# Side-chain swaps in an antibody against a bacterial toxin PIN domain

The antibody in this study covered a mostly helical surface of a bacterial toxin PIN domain, where a hydrophobic patch was bordered by lysines and glutamates. All structures were computed, and the effect of each swap was inferred from those predictions rather than measured.

Target sequence: MKYLLDTNICIYFLNQNEKIVNKINKTSAADLAVSIISLAELQFGAFNSQKIKNNSKKITAFQEALEIITLTPAITEKYASIKAELHKTGQPVDDFDLLIGATAIVYDLILVTNNQQHFARMKEVQLENWLE

Starting antibody variable domains, numbered sequentially along each chain: VH: DVQLQESGPSLVKPSQTLSLTCSVTGDSISRDEWSWIRKFPGNRLEYMGFVDESGSTLYNPSLKSRISITRDTSKNQYYLDLNSVTTEDTATYYCANLKKAYWGQGTLVTVSA VL: DIVLTQSPATLSVTPGNSVSLSCRASQSIDMFLHWYQQKSHESPRLLIKYVLKLMSGIPSRFSGSGSGTDFTLSINSVETEDFGMYFCQQDSTDNTTFGGGTKLEIK

Computed backbone of the complex, before any changes:
């Protein structure tokens, strides 16, 4: 595994964005992963939609197609450490972004995101933007 | 270890009903969707339909007037009936669970006078 | 009905070379595209599900790509056991359909 896709990148792929589809097609599927946190956000989007059954079917297919990384004590410890540091400096970051970033750090993965500003405060995370 | 096994006649006359049995071991047919697929001479595959966990069926529209898929959960078997066959129904018939990628070995049924 | 068009109908290849098999859908099927192999006198074997997921026990020389309407099965360095029929299958709707197949044969 080399890459962790953030939630927005997963949405771009599911909506067949040309740049993201091309980049994923040139990457081995064994090198791609998605956090359980991003899966939760995708599932919420399906349940909050007008076509719940159809969209849930699409998310299930996506879940089956890629490696899903669950939370571990190592990830939660990294998350808590970074959150405490950011809290002390008055620089809060959304908890889901912190958990996704912590997953990337613990697994030594490159986090693929188009929202680098969301993760910039997490200095240990390696970032790529596949929309650029 | 899951096994699907097709059984039935290998020769059927035109206008008769083709009847096949799929016997399943190692899994319960009371769950999931259980399908029939056929392969024609020339290697074309055709999906015929399924029976699901509620006993509801879905049939390929091209076959809907002639096909019936039923099940007996007590025997862990499901069945294909294809009415009014012609020589164009000559094919190898498979039972399958496509979701779990289970396939039977297939049985060749020839429709000939 | 969603029509899946596979090309080429026949592909002749020398072992060791790489090939790509095409499957085109008549309308978007999202990620609901699966690839099967069928050798002579055998049942179909699922190679790849949902465009990308290589099934357990399938060699890593097989891979899938695509989305929407255009899909590809790639075989890197074809081996003699790879010859046979290859089918794409979609289940984006309740009415499952198969492609017409590509025959992979030794050159």
């Amino acid at each position: 595994m080399k890459y962790l896709l953030d939630t927005n990148i997963c949405i771009y792929f599911l909506n067949q964005n040309e740049k993201i589809v091309n980049k994923i097609n040139k990457t081995s599927a064994a090198d791609l992963a998605v956090s359980i946190i991003s899966l939760a956000e995708l599932q919420f989007g399906a349940f909050n939609s007008q076509k719940i059954k159809n969209n849930s079917k699409k998310i299930t297919a996506f879940q089956e197609a890629l490696e899903i990384i669950t939370l571990t004590p190592a990830i939660t410890e990294k998350y808590a450490s970074i959150k405490a540091e950011l809290h002390k400096t008055g620089q809060p970051v959304d908890d889901f972004d912190l958990l996704i970033g912590a997953t990337a750090i613990v697994y030594d993965l490159i986090l693929v995101t188009n929202n680098q500003q969301h993760f910039a405060r997490m200095k240990e995370v390696q970032l790529e933007n596949w929309l650029e | 270890d899951v096994q699907l096994q097709e059984s039935g006649p290998s020769l059927v006359k035109p206008s008769q009903t083709l009847s096949l049995t799929c016997s399943v071991t190692g899994d319960s047919i009371s769950r999931d969707e259980w399908s029939w697929i056929r392969k024609f001479p020339g290697n074309r595959l055709e999906y015929m339909g399924f029976v699901d966990e509620s006993g509801s069926t879905l049939y390929n529209p091209s076959l809907k007037s002639r096909i019936s898929i039923t099940r007996d959960t007590s025997k862990n078997q499901y069945y294909l009936d294809l009415n009014s066959v012609t020589t164009e129904d000559t094919a190898t018939y498979y039972c399958a669970n496509l979701k779990k990628a289970y396939w039977g070995q297939g049985t060749l049924v020839t429709v000939s006078a | 009905d969603i029509v899946l068009t596979q090309s080429p109908a026949t592909l002749s290849v020398t072992p060791g070379n790489s090939v790509s098999l095409s499957c085109r859908a008549s309308q978007s099927i999202d990620m609901f595209l699966h690839w099967y192999q069928q050798k002579s006198h055998e049942s179909p074997r699922l190679l790849i599900k949902y465009v990308l997921k290589l099934m357990s026990g399938i060699p890593s020389r097989f891979s899938g790509s695509g989305s929407g309407t255009d899909f590809t099965l790639s075989i890197n360095s074809v081996e003699t056991e790879d010859f046979g029929m290859y089918f794409c299958q979609q289940d984006s709707t309740d009415n499952t359909t198969f492609g017409g197949g590509t025959k992979l044969e030794i050159k």

The light chain made the initial contacts. Its first binding loop, CDR-L1, lay against target Phe13, Gln16, Lys58 and Phe62, while CDR-L2 covered Ala61, Glu64 and Ala65. CDR-L3 reached target Lys57, and framework residues met Asn25 and Glu64. Each mutant was built on, and compared with, the best design so far, called the reference.

## Light-chain Ser28Asn/Asp30Glu/Met31Leu

With Ser28Asn/Asp30Glu/Met31Leu in CDR-L1, the complex was predicted to be more stable. Asn28 kept serine's hydrogen bond to target Gln16, and Leu31 took over methionine's packing against target Phe13 and Phe62. Glu30 retained the salt bridge to target Lys58 but lost aspartate's bond to Gln16. The contacts did not explain the gain or single out one swap. All three entered the reference.

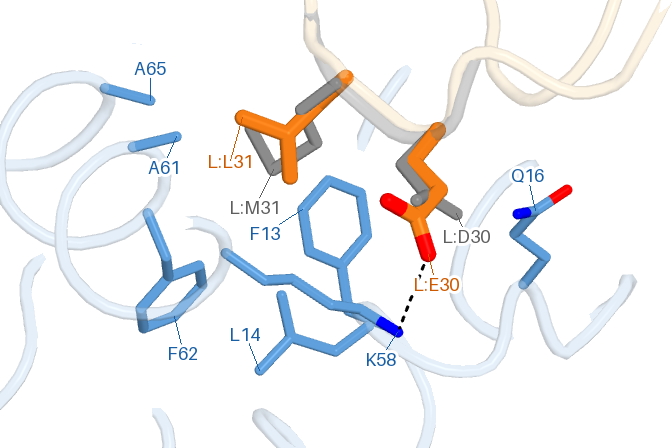
Light-chain Met31Leu and Asp30Glu near target Phe13, Gln16, Lys58 and Phe62, with old side chains gray, new ones orange and target residues blue. Each close-up shows one of several predicted models, with close polar atoms joined by dashes; the text goes by what most predictions agree on, which may be fewer bonds.

## Light-chain Leu52Pro

In predicted binding, the Leu52Pro mutant was severely impaired. Leu52 in CDR-L2 had only grazed target Phe13, Ile24, Ala29, Ala65 and Leu66, yet with proline the antibody could not be placed reliably. Proline restricts the backbone and lacks an amide hydrogen, so it may have distorted the loop.

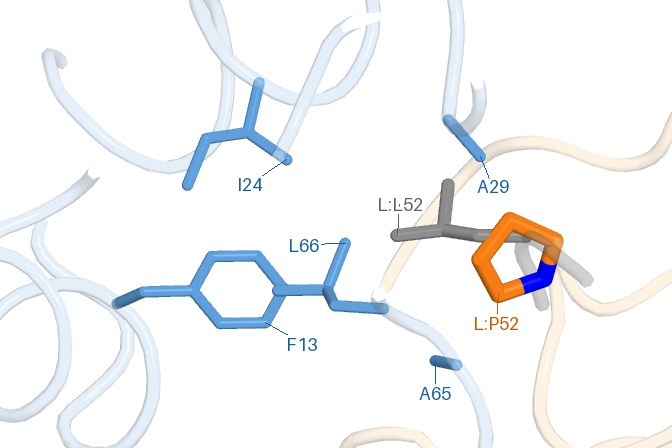
Light-chain Leu52Pro beside target Phe13, Ile24, Ala29, Ala65 and Leu66.

## Light-chain Lys53Arg

The computed verdict on Lys53Arg was an improvement. This CDR-L2 lysine had simply rested against target Ala65. Arginine also packed against Leu66, hydrogen-bonded to the backbone of Glu64 and Leu66, and formed a salt bridge with Glu67. Both side chains are positive, so the gain probably came from arginine's reach and its several hydrogen-bond donors. The swap was carried forward.

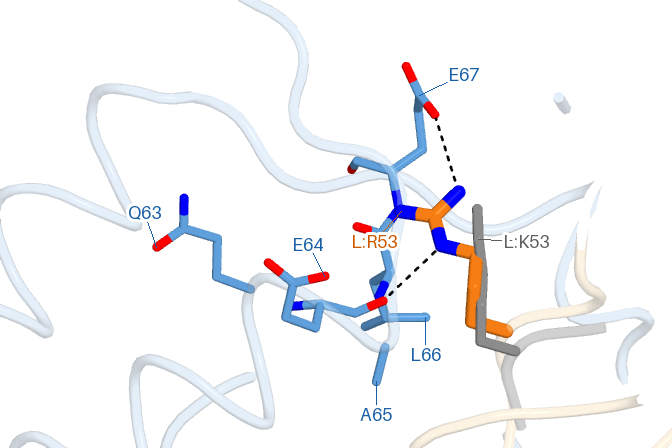
Light-chain Lys53Arg beside target Glu64, Ala65, Leu66 and Glu67.

## Light-chain Tyr50Arg/Leu52Arg

For Tyr50Arg/Leu52Arg, expected binding was far lower. In the reference, Tyr50 covered target Ala61, Glu64 and Ala65, and Leu52 leaned on target Leu66. The mutant had no dependable binding geometry, perhaps because two charges now faced largely nonpolar surface.

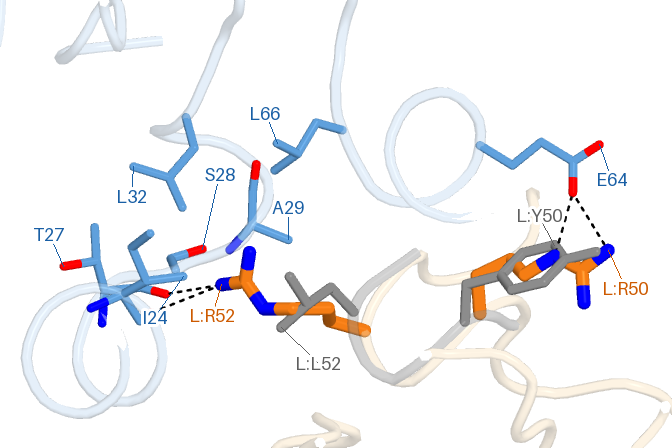
Light-chain Leu52Arg and Tyr50Arg near target Ile24, Ala29, Glu64 and Leu66.

## Light-chain Leu31Tyr/Arg53Trp/Ser92Glu

Once the antibody carried Leu31Tyr/Arg53Trp/Ser92Glu, the modelled complex was much less stable, and its arrangement was uncertain. The swaps disturbed Leu31 on the target's phenylalanines, Arg53 at target Glu67, and Ser92 in CDR-L3, whose backbone bonded to target Lys57. Tryptophan cannot form arginine's salt bridge, but any of the three could have contributed.

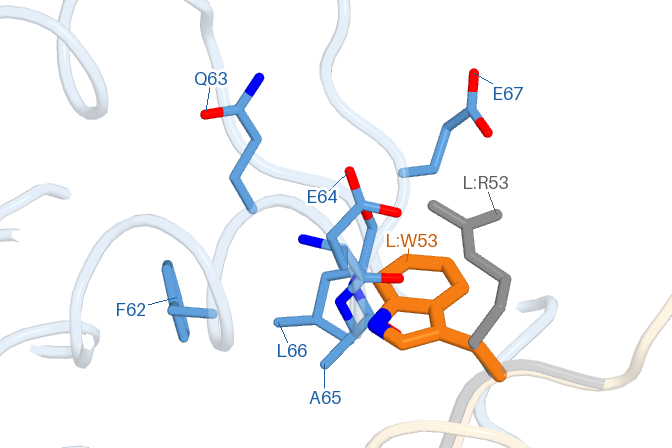
Light-chain Arg53Trp laid onto the reference's pose, near target Glu64, Ala65, Leu66 and Glu67.

## Light-chain Tyr50Leu/Asp91Glu

As far as binding could be predicted, Tyr50Leu/Asp91Glu was badly impaired. Leucine removed the flat ring lying over target Ala61 and Ala65, while glutamate lengthened a CDR-L3 residue that had made a backbone hydrogen bond with target Lys57. No trustworthy complex emerged, and the two effects could not be separated.

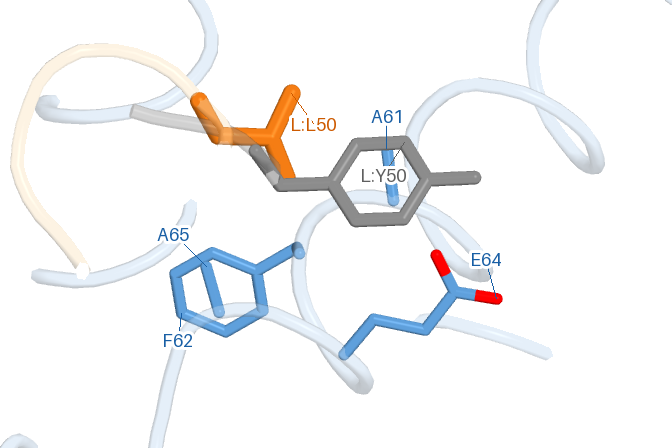
Light-chain Tyr50Leu beside target Ala61, Phe62, Glu64 and Ala65.

## Light-chain Thr96Val

Thr96Val amounted to a neutral change in the predictions. Neither residue made lasting contact with the target from this CDR-L3 position, and their similar shapes probably left the loop undisturbed. The reference kept threonine.

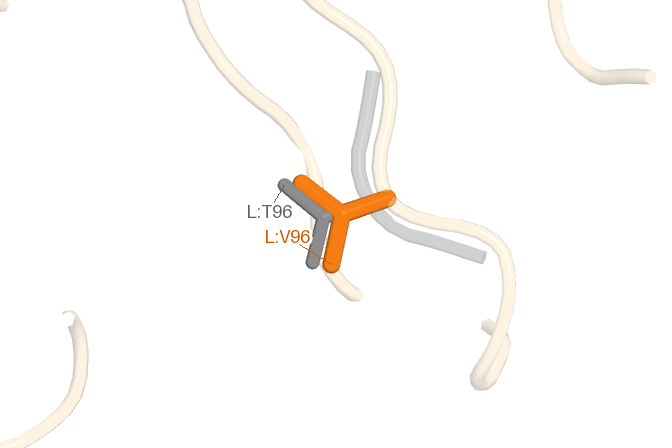
Light-chain Thr96Val, with no target residue close enough to draw.

## Light-chain Asn28Gln/Leu52Arg/Ser92Val

For Asn28Gln/Leu52Arg/Ser92Val, computed binding dropped sharply. The original residues had contacted target Gln16, Leu66 and Lys57, respectively, whereas the mutant could not be positioned with confidence. Arginine beside hydrophobic Leu66 was again a suspect, though it was never tested alone.

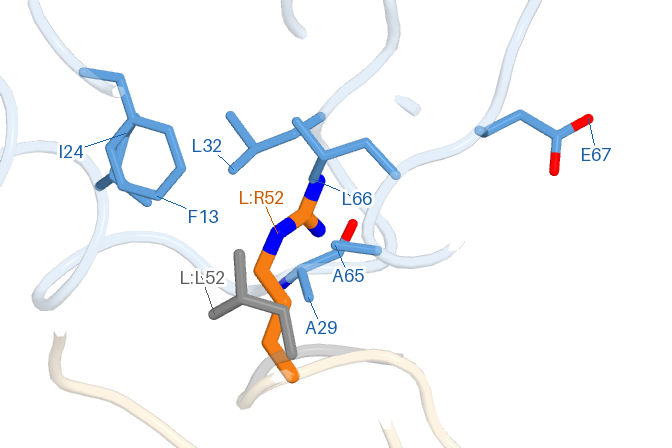
Light-chain Leu52Arg laid onto the reference's pose, near target Phe13, Ile24, Ala29 and Leu66.

## Light-chain Asn28Asp

Given Asn28Asp, the complex was expected to be about as stable as before. Aspartate matches asparagine in size and preserved the hydrogen bond to target Gln16, suggesting that charge mattered little here. Asn28 stayed in the reference.

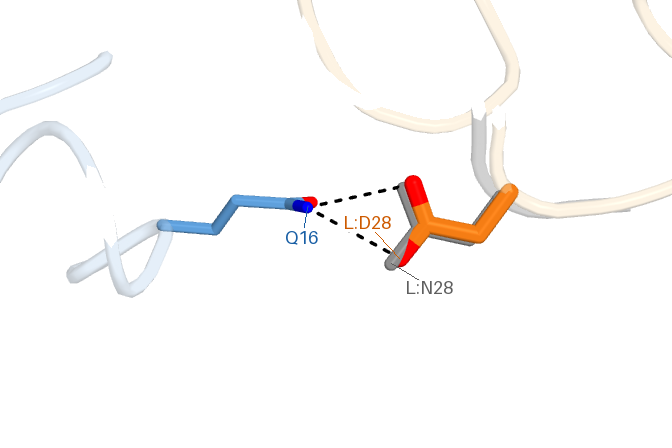
Light-chain Asn28Asp beside target Gln16.

## Heavy-chain Arg31Ser with light-chain Asn28Ser/Arg53Lys

Binding-wise, combining heavy-chain Arg31Ser with light-chain Asn28Ser/Arg53Lys gave a mutant predicted to be greatly impaired. Heavy-chain position 31 had no persistent target contact either way, and light-chain Ser28 still bonded to target Gln16. Lys53, however, only brushed target Glu64 and Ala65, losing the backbone bonds and the Glu67 salt bridge. That loss fitted the earlier gain from arginine, although the other swaps may have added to it.

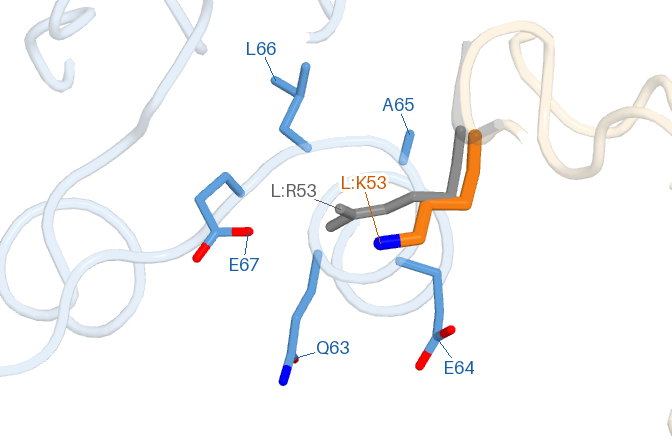
Light-chain Arg53Lys beside target Glu64, Ala65, Leu66 and Glu67.

## Light-chain Glu30Ile/Asp91Tyr/Ser92Lys

The result for Glu30Ile/Asp91Tyr/Ser92Lys was a large predicted setback. Ile30 still touched target Lys58 but could not pair with its charge. Tyr91 lost the backbone hydrogen bond to target Lys57, while Lys92 kept its own. Removing two acids and adding a base plausibly made the antibody a poor match for these lysines.

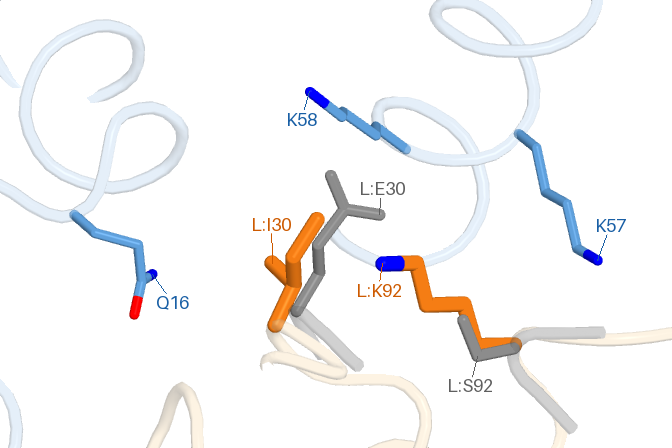
Light-chain Glu30Ile and Ser92Lys near target Gln16, Lys57 and Lys58.

## Light-chain Leu31Phe/Tyr50Trp/Ser92Glu

For Leu31Phe/Tyr50Trp/Ser92Glu, modelled binding was much lower. Phe31 left target Phe13, packing instead against Leu14, Lys58, Ala61 and Phe62. Trp50 kept tyrosine's partners, and Glu92 kept the backbone bond to target Lys57. Elsewhere in the light chain, Glu30 gained contact with target Gln16, and Arg53 lost its bond to the backbone of target Leu66. The larger rings may have shifted the fit, showing that more contacts need not mean a better interface.

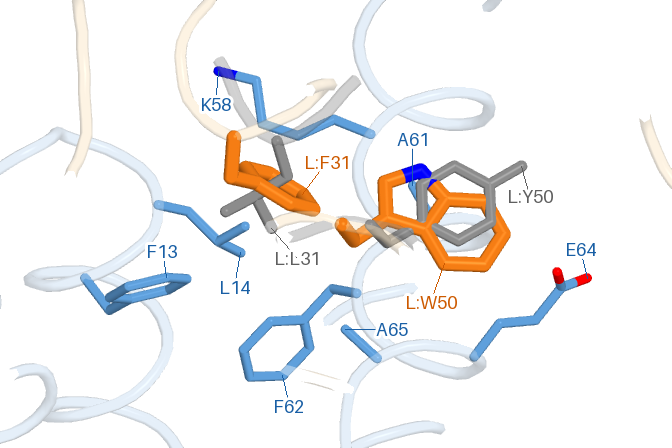
Light-chain Leu31Phe and Tyr50Trp among target Phe13, Leu14, Ala61, Phe62, Glu64 and Ala65.

## Light-chain Tyr50Gly/Arg53Tyr

With Tyr50Gly/Arg53Tyr in place, the complex was predicted to be far less stable, and no convincing orientation was found. Glycine left no side chain to cover target Ala61 and Ala65, and tyrosine lacked the charge to pair with target Glu67. CDR-L2 had probably lost two anchors at once.

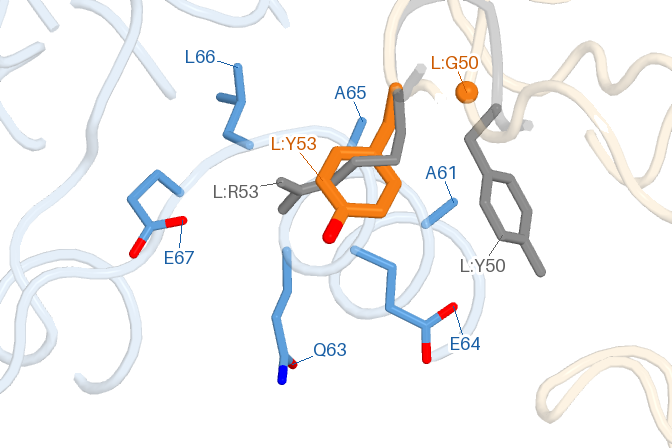
Light-chain Arg53Tyr and Tyr50Gly near target Ala61, Glu64, Ala65 and Glu67.

## Light-chain Tyr50Met

In computed binding, the Tyr50Met mutant was heavily impaired. This swap alone was enough to leave the antibody without a reliable placement. Flexible methionine apparently could not replace a rigid ring over target Ala61, Glu64 and Ala65, so hydrophobicity by itself seemed insufficient.

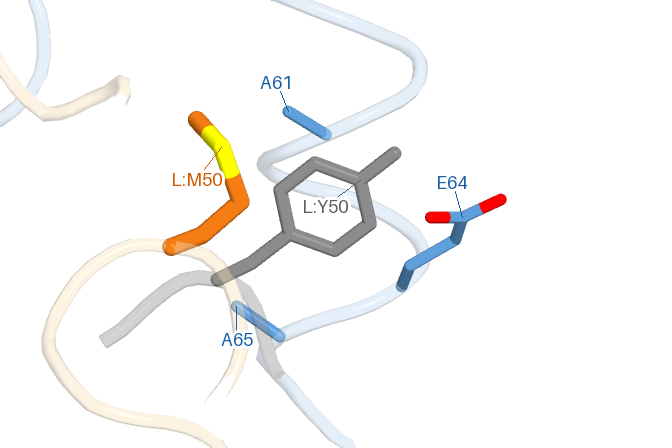
Light-chain Tyr50Met beside target Ala61, Glu64 and Ala65.

## Light-chain Glu30Ile

On its own, Glu30Ile came out as a major setback in the predictions. Isoleucine stayed against target Lys58 but gave up the salt bridge. In the light-chain framework, Gly68 gained a backbone hydrogen bond to target Gln16, while Ser65 lost contact with target Asn25. The missing charge pair was the likeliest cause, and this swap could account for much of the earlier drop with Glu30Ile/Asp91Tyr/Ser92Lys.

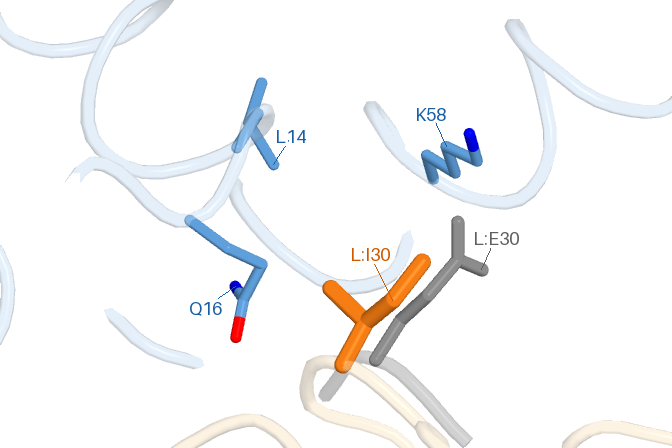
Light-chain Glu30Ile near target Leu14, Gln16 and Lys58.

## Heavy-chain Asp32Gly with light-chain Leu33Phe

For heavy-chain Asp32Gly with light-chain Leu33Phe, predicted binding was higher. Neither position, in CDR-H1 and CDR-L1 respectively, touched the target consistently before or after, so contacts offered no explanation. An indirect effect on loop shape was possible, but neither swap was tested alone. Both joined the reference.

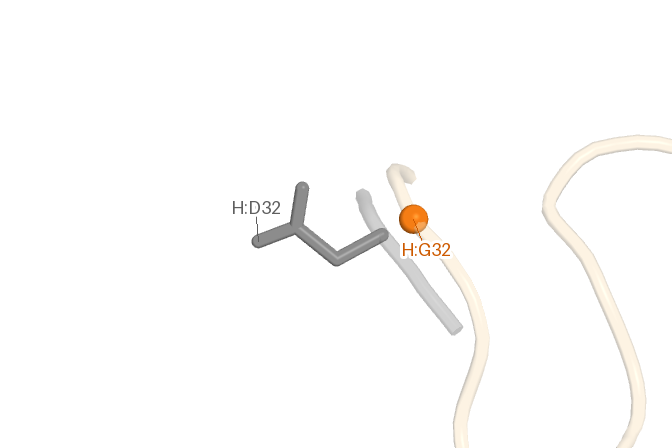
Heavy-chain Asp32Gly, with no target residue near enough to show.

## The best design and what the target wants

The best design carried heavy-chain Asp32Gly and light-chain Ser28Asn/Asp30Glu/Met31Leu/Leu33Phe/Lys53Arg. Its interface was modelled with confidence, and it was predicted to bind far better than the starting antibody.

Final sequences: VH: DVQLQESGPSLVKPSQTLSLTCSVTGDSISRGEWSWIRKFPGNRLEYMGFVDESGSTLYNPSLKSRISITRDTSKNQYYLDLNSVTTEDTATYYCANLKKAYWGQGTLVTVSA VL: DIVLTQSPATLSVTPGNSVSLSCRASQNIELFFHWYQQKSHESPRLLIKYVLRLMSGIPSRFSGSGSGTDFTLSINSVETEDFGMYFCQQDSTDNTTFGGGTKLEIK

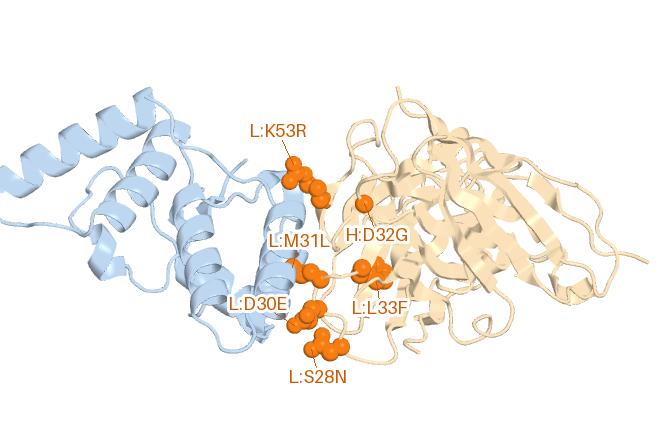
The whole final complex, with the target pale blue, the antibody pale orange and side chains that differ from the start as orange spheres.

The predictions favored a light chain with a close-fitting hydrophobic center and complementary charges around it. Single swaps gave the clearest support to an acid at position 30 for target Lys58, tyrosine at 50 over target Ala61 and Ala65, and arginine at 53 for target Glu67 and the neighboring backbone.

Leucine at light-chain 31 suited target Phe13 and Phe62, and either asparagine or aspartate at 28 served target Gln16. Light-chain Phe32 and the backbone of Ser92 held target Lys57, while framework Lys49 paired with target Glu64 and Ser65, Gly66 and Ser67 met target Asn25 and Val21. These supporting contacts were not tested individually.

The predictions argued against proline at light-chain 52, a nonpolar residue at 30, and replacing Tyr50 or Arg53. Aromatic rings at 31 and arginine at 52 also fared poorly, though they appeared only alongside other swaps.